# A nanobody against a DUF3969 family protein from Marininema halotolerans

Target sequence: MKIEVNKKVEMEQLSLVICIGLLQAFKEGALTLEEIEQYFFSPYTAKKLEQIGLDKKITDIVWMGCELEDIASLIPGELNNEISSLINVSLKEIDKIKNKQLPDKLLR

Starting nanobody sequence: EVQLQASGGGFVQPGGSLRLSCAASGATLRPLAMGWFRQAPGKEREFVSAIYTILGDRHYYADSVKGRFTISRDNSKNTVYLQMNSLRAEDTATYYCAWEFPDDETTGWNYWGQGTQVTVSS

Folding the sequences together gives this model.
Amino acid sequence: MKIEVNKKVEMEQLSLVICIGLLQAFKEGALTLEEIEQYFFSPYTAKKLEQIGLDKKITDIVWMGCELEDIASLIPGELNNEISSLINVSLKEIDKIKNKQLPDKLLR
Amino acid sequence: EVQLQASGGGFVQPGGSLRLSCAASGATLRPLAMGWFRQAPGKEREFVSAIYTILGDRHYYADSVKGRFTISRDNSKNTVYLQMNSLRAEDTATYYCAWEFPDDETTGWNYWGQGTQVTVSS
């Protein structure tokens, strides 16, 4: 399966949707922290999105997602709050994105 | 290469205060996090406090120091501080500052200072 996104605004929307989906799945115990890191919350992903030139707020959400492992280990009582905070920030960033056209189909 | 210099330790009576400083030199990137850990003799190193700088500064404290310790930073000096109030004998330890900078493959506290001794005794 291949997913293709060519417009910057659609890349930003999709990245935020991926963040929300993974964070919610982790929060509910459907995915492990290691799995969401492998999918998206890694320095590799954060740097790729920066190279593409996505908005800094979005790449910072990915960078903060990379820190959830530290929070889980060092400050476990704050983990659920940070997950909820990242979901909320991601939703607010989606609200700020104004796309005048429907997005293209993702699957190719 | 990033180098961290911690200072401000010393001897203090219970109930007293100290302020630790940790200055970074040689850094060209914005840090993701800055923090303090401590290790008492014969014990494992434990987390004390951190600032995560992403999406606005977020301050965290170990339960044992909440309400007594305050972490802060000065970006113009590349320095993080730990204000320690109401010190207790159990706060006696070597205090290490640590910073996290972006790495290609991993996250984690990748730079550590030499430590500064804090001794709380009558």
């Amino acid at each position: 399966m291949k997913i293709e996104v060519n417009k910057k605004v659609e890349m930003e929307q999709l990245s935020l949707v991926i963040c929300i989906g993974l964070l919610q799945a982790f929060k509910e115990g459907a995915l492990t922290l290691e799995e969401i890191e492998q999918y998206f919350f890694s320095p590799y992903t954060a740097k790729k999105l920066e190279q593409i030139g996505l908005d800094k707020k979005i790449t910072d959400i990915v960078w903060m997602g990379c820190e959830l492992e530290d929070i889980a280990s060092l400050i476990p009582g704050e983990l659920n709050n940070e997950i909820s905070s990242l979901i909320n920030v991601s939703l607010k960033e989606i609200d700020k994105i104004k796309n005048k056209q429907l997005p293209d189909k993702l699957l190719r | 290469e990033v180098q961290l210099q911690a200072s401000g330790g010393g001897f203090v009576q219970p109930g007293g205060s100290l302020r630790l400083s940790c200055a970074a030199s040689g850094a060209t990137l914005r840090p993701l996090a800055m923090g303090w850990f401590r290790q008492a003799p014969g014990k494992e190193r434990e987390f004390v406090s951190a600032i995560y700088t992403i999406l606005g500064d977020r301050h965290y404290y170990a339960d044992s120091v909440k309400g007594r310790f305050t972490i802060s930073r000065d970006n113009s000096k590349n320095t993080v501080y730990l204000q320690m109030n109401s010190l207790r004998a159990e706060d006696t330890a070597t205090y290490y500052c640590a910073w996290e900078f972006p790495d290609d493959e991993t996250t984690g506290w990748n730079y550590w200072g030499q430590g500064t001794q804090v001794t709380v005794s009558s």

The site was a mostly helical face of the target. In the starting design, the nanobody's CDR1 and CDR2 covered target W63 and M64, which were flanked by acidic D60, E67 and D70. Framework residues F37, F47 and Y60 met target L74 and I75, while binder R58 and K66 formed salt bridges with target E82 and E78. CDR3 reached toward target P43 and K47.

Numbering is sequential along each chain and follows no antibody scheme. Substitutions were all on the binder, and each trial was built on the running best and compared with it. Every structure and outcome here was computationally predicted, and none was tested at the bench.

## CDR3 near target P43 and K47

Trial 1 combined D104N and T106P, which together appeared to be binding-neutral in the prediction. Binder D104 had formed a salt bridge with target K47, whereas the uncharged asparagine only grazed K47 and P43. Binder T106 had brushed P43, and proline made no consistent target contact. Losing the charge pair at no evident cost suggested that it contributed little. The starting design remained the running best.

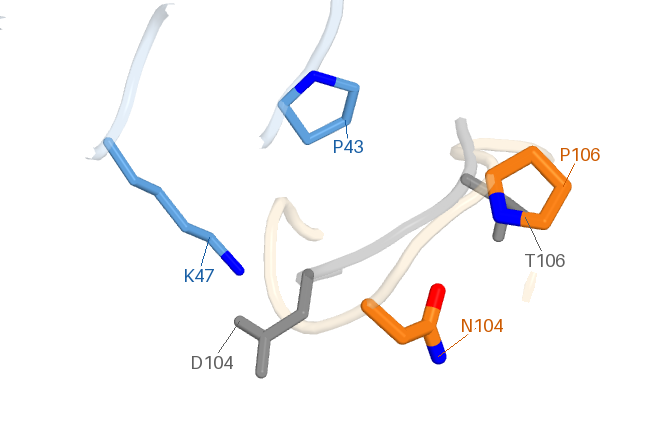
Binder substitutions D104N and T106P beside target P43 and K47, with old side chains in gray, new ones in orange and target residues in blue. In every panel, a dashed line is a polar contact in that particular model; the description keeps to bonds found in a majority of the models.

In trial 2, as a result of P102A and T106L, predicted affinity was neither gained nor lost. Alanine at binder position 102 rested against target W63, as proline had. Leucine at 106 gave up threonine's faint touch on target P43 and found no lasting partner, so the added hydrophobic surface apparently went unused. Neither substitution was kept.

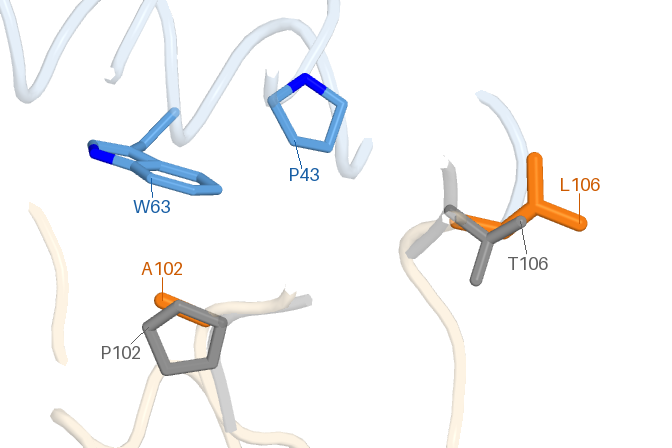
Binder substitutions T106L and P102A, shown with target P43 and W63.

Trial 3 tested D104N alone, and its computed affinity roughly matched the running best. The asparagine lay against target K47 and replaced the salt bridge with a hydrogen bond. Elsewhere, binder R30 lost its salt bridge to target D60. Exposed ion pairs compete with water, which could explain why neither seemed to matter much. D104 stayed.

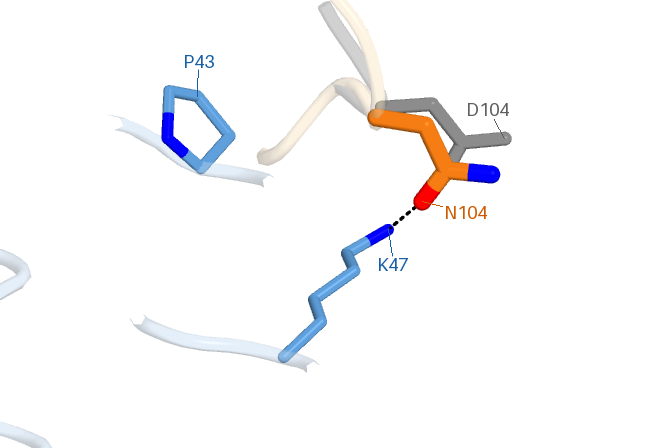
Binder substitution D104N next to target P43 and K47.

## CDR1 and CDR2 around target W63 and M64

In trial 4, L32V with L55P weakened predicted binding to the target. Binder L32 had leaned on target W63, but the shorter valine met E67 instead. Binder L55 had nestled among target K57, D60, I61 and M64, and proline left that group for V89. Binder I54 also lost W63, although Y52 gained target I71. Poorer coverage of the W63 and M64 patch was a plausible cause, but the blame could not be divided between the substitutions. Both were dropped.

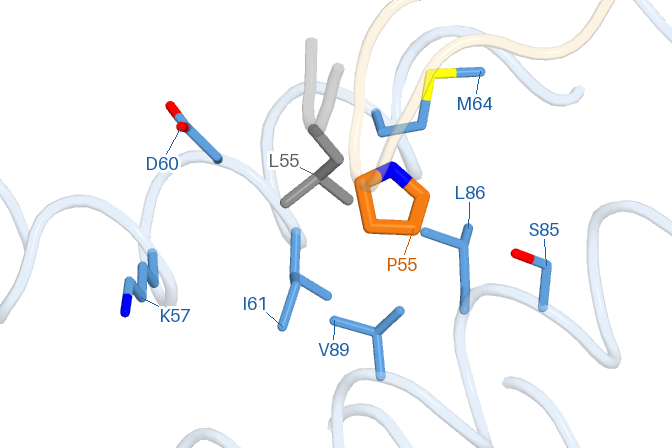
Binder substitution L55P among target K57, D60, I61, M64, S85, L86 and V89.

The trial 5 variant, L32F with I54H, was seemingly a stronger binder when modelled with the target. Phenylalanine kept position 32 against target W63. Histidine at 54 retained isoleucine's contacts with W63 and M64, left D60, and hydrogen-bonded to target E67. Binder T107 also gained E67, while the R30 salt bridge and the contact of P102 with W63 disappeared. An aromatic partner for the tryptophan or a polar partner for the glutamate could each have helped. The pair became the running best.

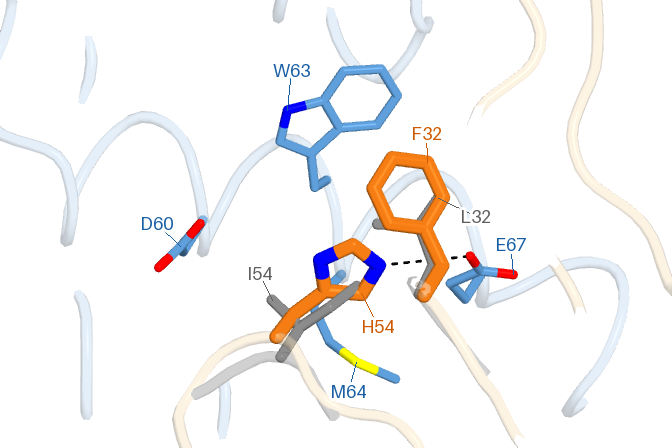
Binder substitutions I54H and L32F with target D60, W63, M64 and E67.

With L55R and E100P in trial 6, the modelled association seemed to deteriorate sharply. The nanobody adopted a different pose, in which arginine at 55 lay against target W63, away from leucine's place by D60, I61 and M64. Binder E100 had sat near the like charges of target E67 and D70, and its proline replacement touched L74. Any relief of that repulsion was apparently outweighed, perhaps by putting a charge into a partly hydrophobic seat or by constraining CDR3. The changed pose made either reading uncertain, and both substitutions were discarded.

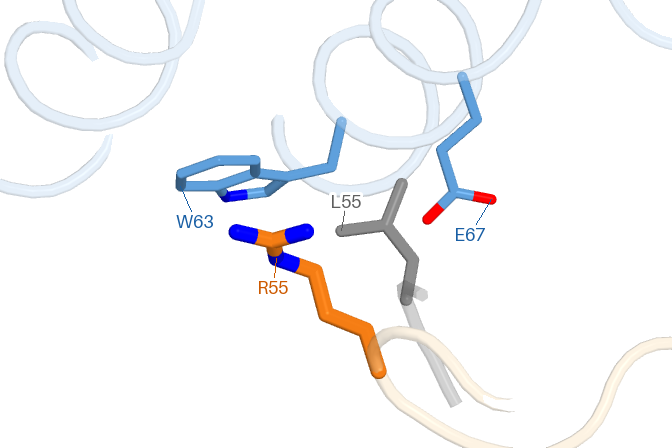
Binder substitution L55R with target W63 and E67, the old binder laid onto the new pose.

Taken on its own in trial 7, H54P appeared to favor binding in the model. Proline gave up histidine's hydrogen bond to target E67, kept W63 and M64, and restored contact with D60. Binder Y52 and W109 each gained a hydrogen bond to target D70, and P102 returned to W63 as T107 left E67. Proline restricts the backbone, so it may have held CDR2 in a shape that seated the neighboring residues better. The running best now carried F32 and P54.

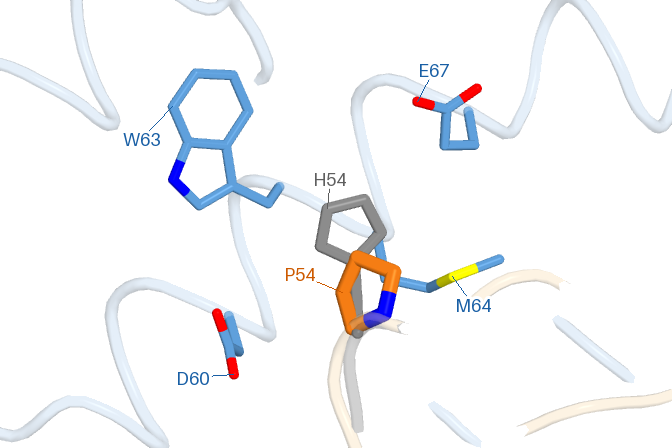
Binder substitution H54P against target D60, W63, M64 and E67.

In trial 8, as a result of L55W, a large amount of predicted affinity was lost. Tryptophan kept target I61 and M64 and reached L86 and V89, but abandoned leucine's contacts with K57 and D60. Binder P54 also came away from D60, and R58 no longer lay snugly against target E82. The bulky ring probably displaced CDR2, costing more than the new hydrophobic contacts returned. L55 was retained.

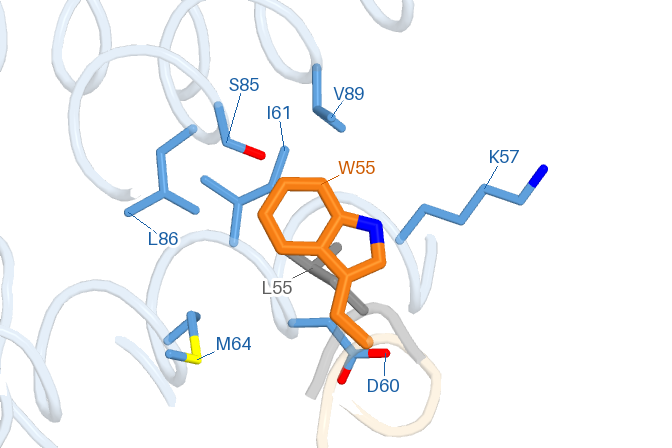
Binder substitution L55W with target K57, D60, I61, M64, S85, L86 and V89.

## CDR2 and CDR3 at the charged margins

Trial 9 introduced Y52R and R58H, and computed affinity decreased relative to the running best. Binder Y52 had lain along target M64, E67 and I71 while hydrogen-bonding to D70. Arginine kept M64 and formed salt bridges with E67 and D70, but lost I71. At 58, histidine scarcely reached target E82, where arginine had supplied close contact and a salt bridge, along with a hydrogen bond to S85. Binder Y60 also lost target E78. The new charge pairs apparently did not cover these losses, though neither substitution was isolated. Neither was kept.

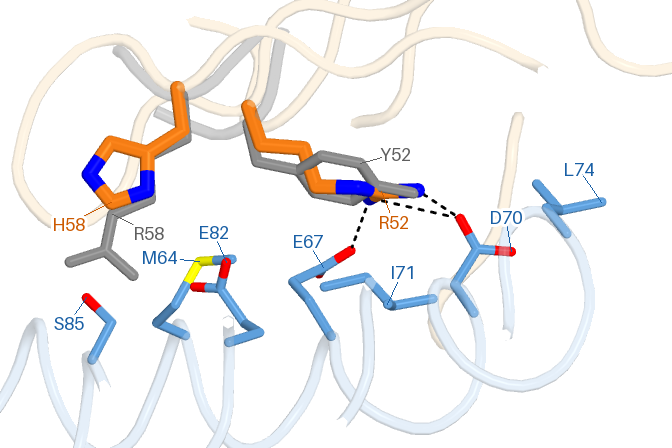
Binder substitutions Y52R and R58H with target M64, E67, D70, I71, L74, E82 and S85.

In trial 10, D103M left predicted binding essentially unchanged. Both aspartate and methionine only skimmed target P43 and K47. Swapping a charge for a hydrophobic side chain probably mattered little because the position was so peripheral. The running best kept D103.

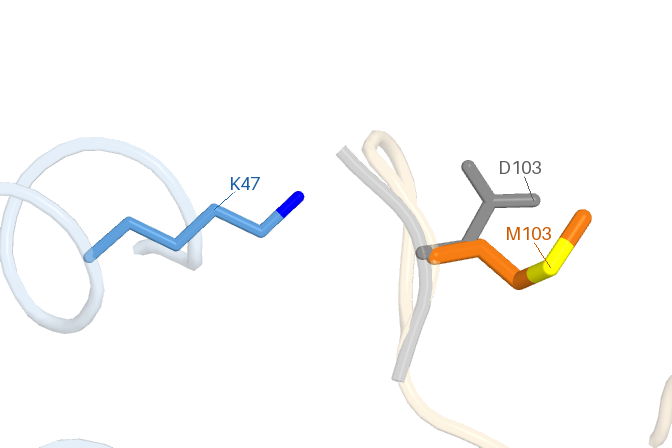
Binder substitution D103M near target K47.

## The loops facing target D60, W63 and D70

The trial 11 variant, F32Y with P54L, was seemingly a weaker binder in the modelled complex. Tyrosine still met target W63, and leucine touched D60, W63 and M64 just as proline had. The differences lay elsewhere: binder Y52 and W109 lost their hydrogen bonds to target D70, and P102 lost W63. This reversed gains seen when P54 arrived, consistent with a role for proline in shaping the loop, although the tyrosine could also have contributed. Both substitutions were dropped.

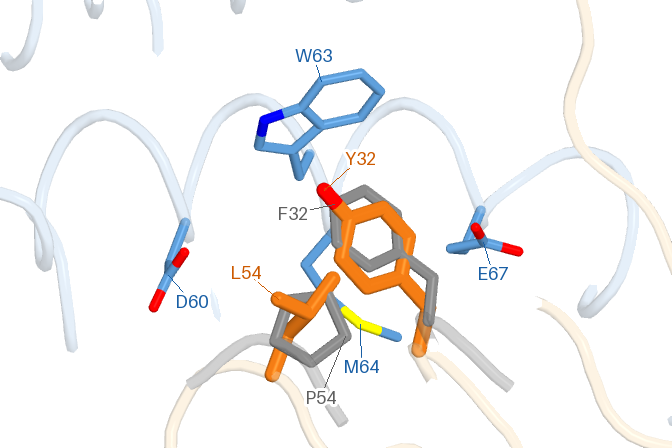
Binder substitutions P54L and F32Y with target D60, W63, M64 and E67.

With F32L and P102A in trial 12, the predicted association seemed to improve. Both smaller side chains stayed against target W63. Binder L55 gained a backbone hydrogen bond to target D60 while losing contact with M64. Less bulk around the tryptophan may have let CDR2 settle differently. P102A had been part of a neutral pair in trial 2, so any benefit from it might depend on context, and neither substitution could be credited alone. The new running best carried L32, P54 and A102.

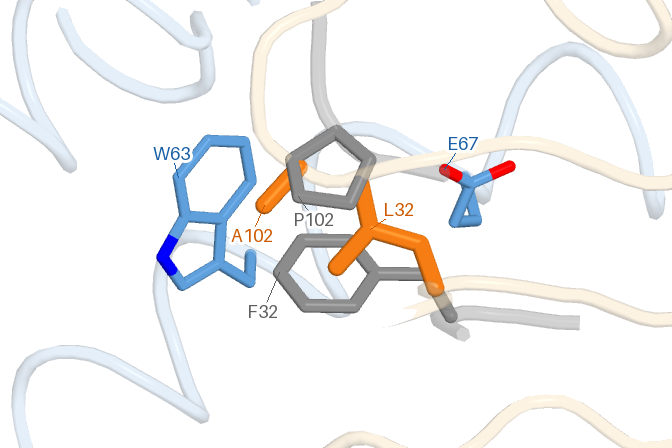
Binder substitutions F32L and P102A beside target W63 and E67.

Taken on its own in trial 13, P54I appeared to strongly disfavor binding in the prediction. Isoleucine, the starting residue, touched target D60, W63 and M64 as proline did. However, the L55 backbone hydrogen bond to D60 vanished, as did the bonds from binder Y52 and W109 to target D70. Proline's value therefore seemed to lie in how it positioned the rest of the interface. P54 stayed.

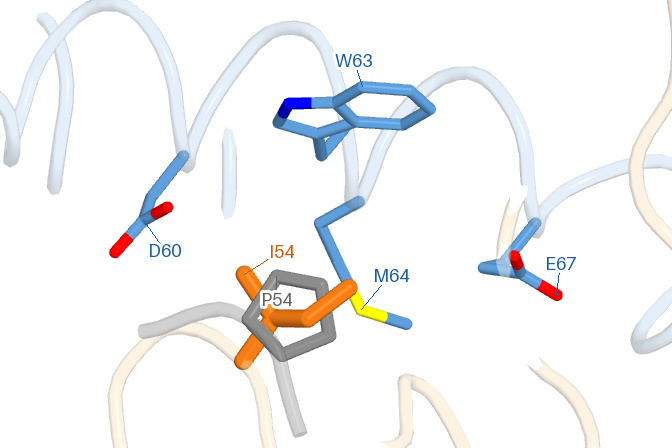
Binder substitution P54I with target D60, W63, M64 and E67.

In trial 14, as a result of P54L alone, much of the computed affinity was lost. Leucine also preserved the contacts with target D60, W63 and M64, yet the L55 backbone bond disappeared again and binder W109 no longer rested on target D70. Isoleucine and leucine had both disrupted that backbone bond, supporting the inference that loop geometry mattered more here than hydrophobic bulk. Proline was kept.

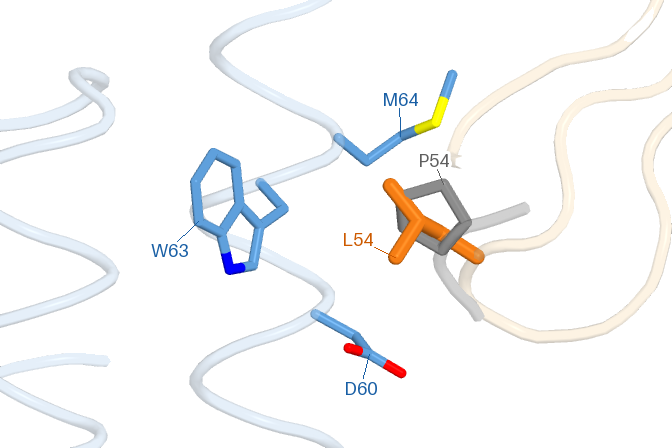
Binder substitution P54L against target D60, W63 and M64.

Trial 15 paired L32W with Y52V, and predicted affinity fell far below the running best. Tryptophan at 32 still contacted target W63. Valine at 52 kept M64 and E67 but had no hydroxyl to bond with D70. Binder P54 left target D60, L55 lost its backbone bond there, and R58 loosened against E82. New contacts from L55 to M64 and from Y60 to E82 evidently did not compensate. Crowding at 32, a gap at 52, or both may have shifted CDR2. Neither substitution was carried forward.

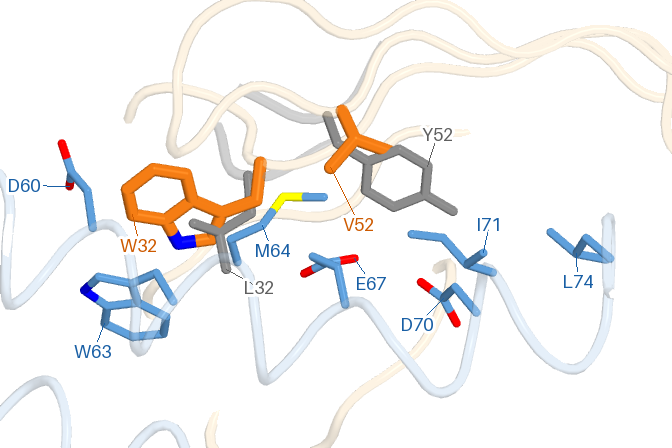
Binder substitutions Y52V and L32W with target D60, W63, M64, E67, D70, I71 and L74.

In trial 16, A102Y with W109Y left modelled binding about the same. Tyrosine at 102 stayed on target W63 and added a hydrogen bond to D60. Tyrosine at 109 kept target L74 but lost tryptophan's contact and hydrogen bond with D70. Binder Y52 also lost its D70 bond, R30 lost its salt bridge, and L32 gained target E67. Gains and losses may have cancelled, and the D70 bonds did not appear indispensable. The running best was unchanged.

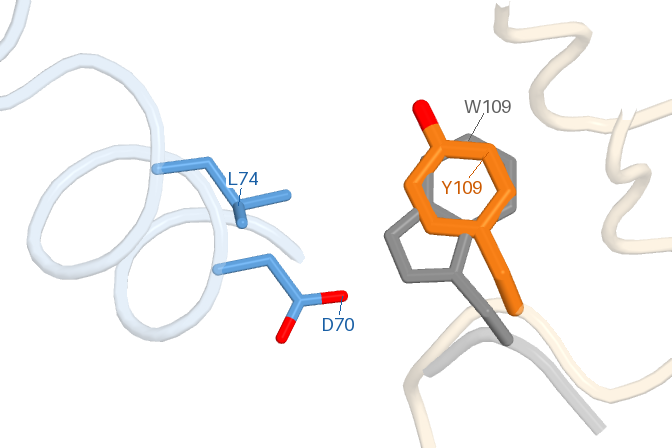
Binder substitution W109Y beside target D70 and L74.

## The whole interface

The best design overall came from trial 12 and differed from the start only by I54P and P102A. It was predicted to bind far better than the starting nanobody, with a confidently modelled interface.

Final nanobody sequence: EVQLQASGGGFVQPGGSLRLSCAASGATLRPLAMGWFRQAPGKEREFVSAIYTPLGDRHYYADSVKGRFTISRDNSKNTVYLQMNSLRAEDTATYYCAWEFADDETTGWNYWGQGTQVTVSS

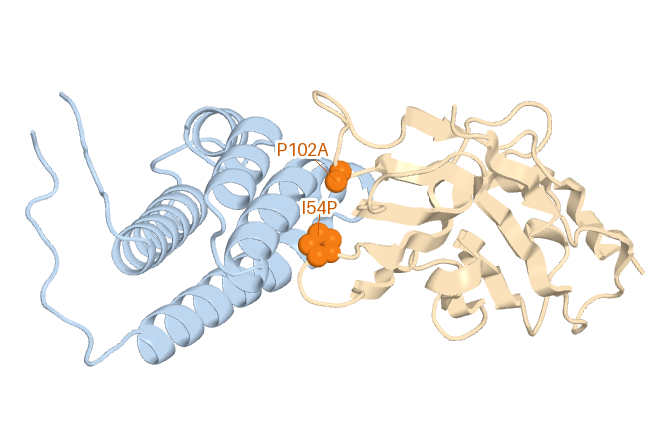
The whole final complex, with the target in pale blue, the binder in pale orange and the side chains that differ from the start as orange spheres.

The predictions favored a compact, well-shaped CDR2 over target D60, W63 and M64. Proline at binder position 54 had the clearest support, outperforming histidine, isoleucine and leucine. Leucine suited 55, fitting against target K57, D60 and I61 and bonding to D60 through its backbone. Every variant replacing it fared worse, although only tryptophan was tested alone. L32 and A102 covered W63 without much bulk, but larger residues there were not always penalized.

Around that center, the favored design placed aromatic hydrogen-bond donors Y52 and W109 by target D70 and a long, basic R58 by E82. Framework F37, F47 and Y60 covered the hydrophobic stretch of I71, L74 and I75, and K66 paired with E78, though these framework positions were never varied. Substitutions at binder 103, 104 and 106 made little predicted difference. The predictions argued against replacing P54, enlarging L55, or giving up Y52 and R58 for new contacts that unsettled the existing fit.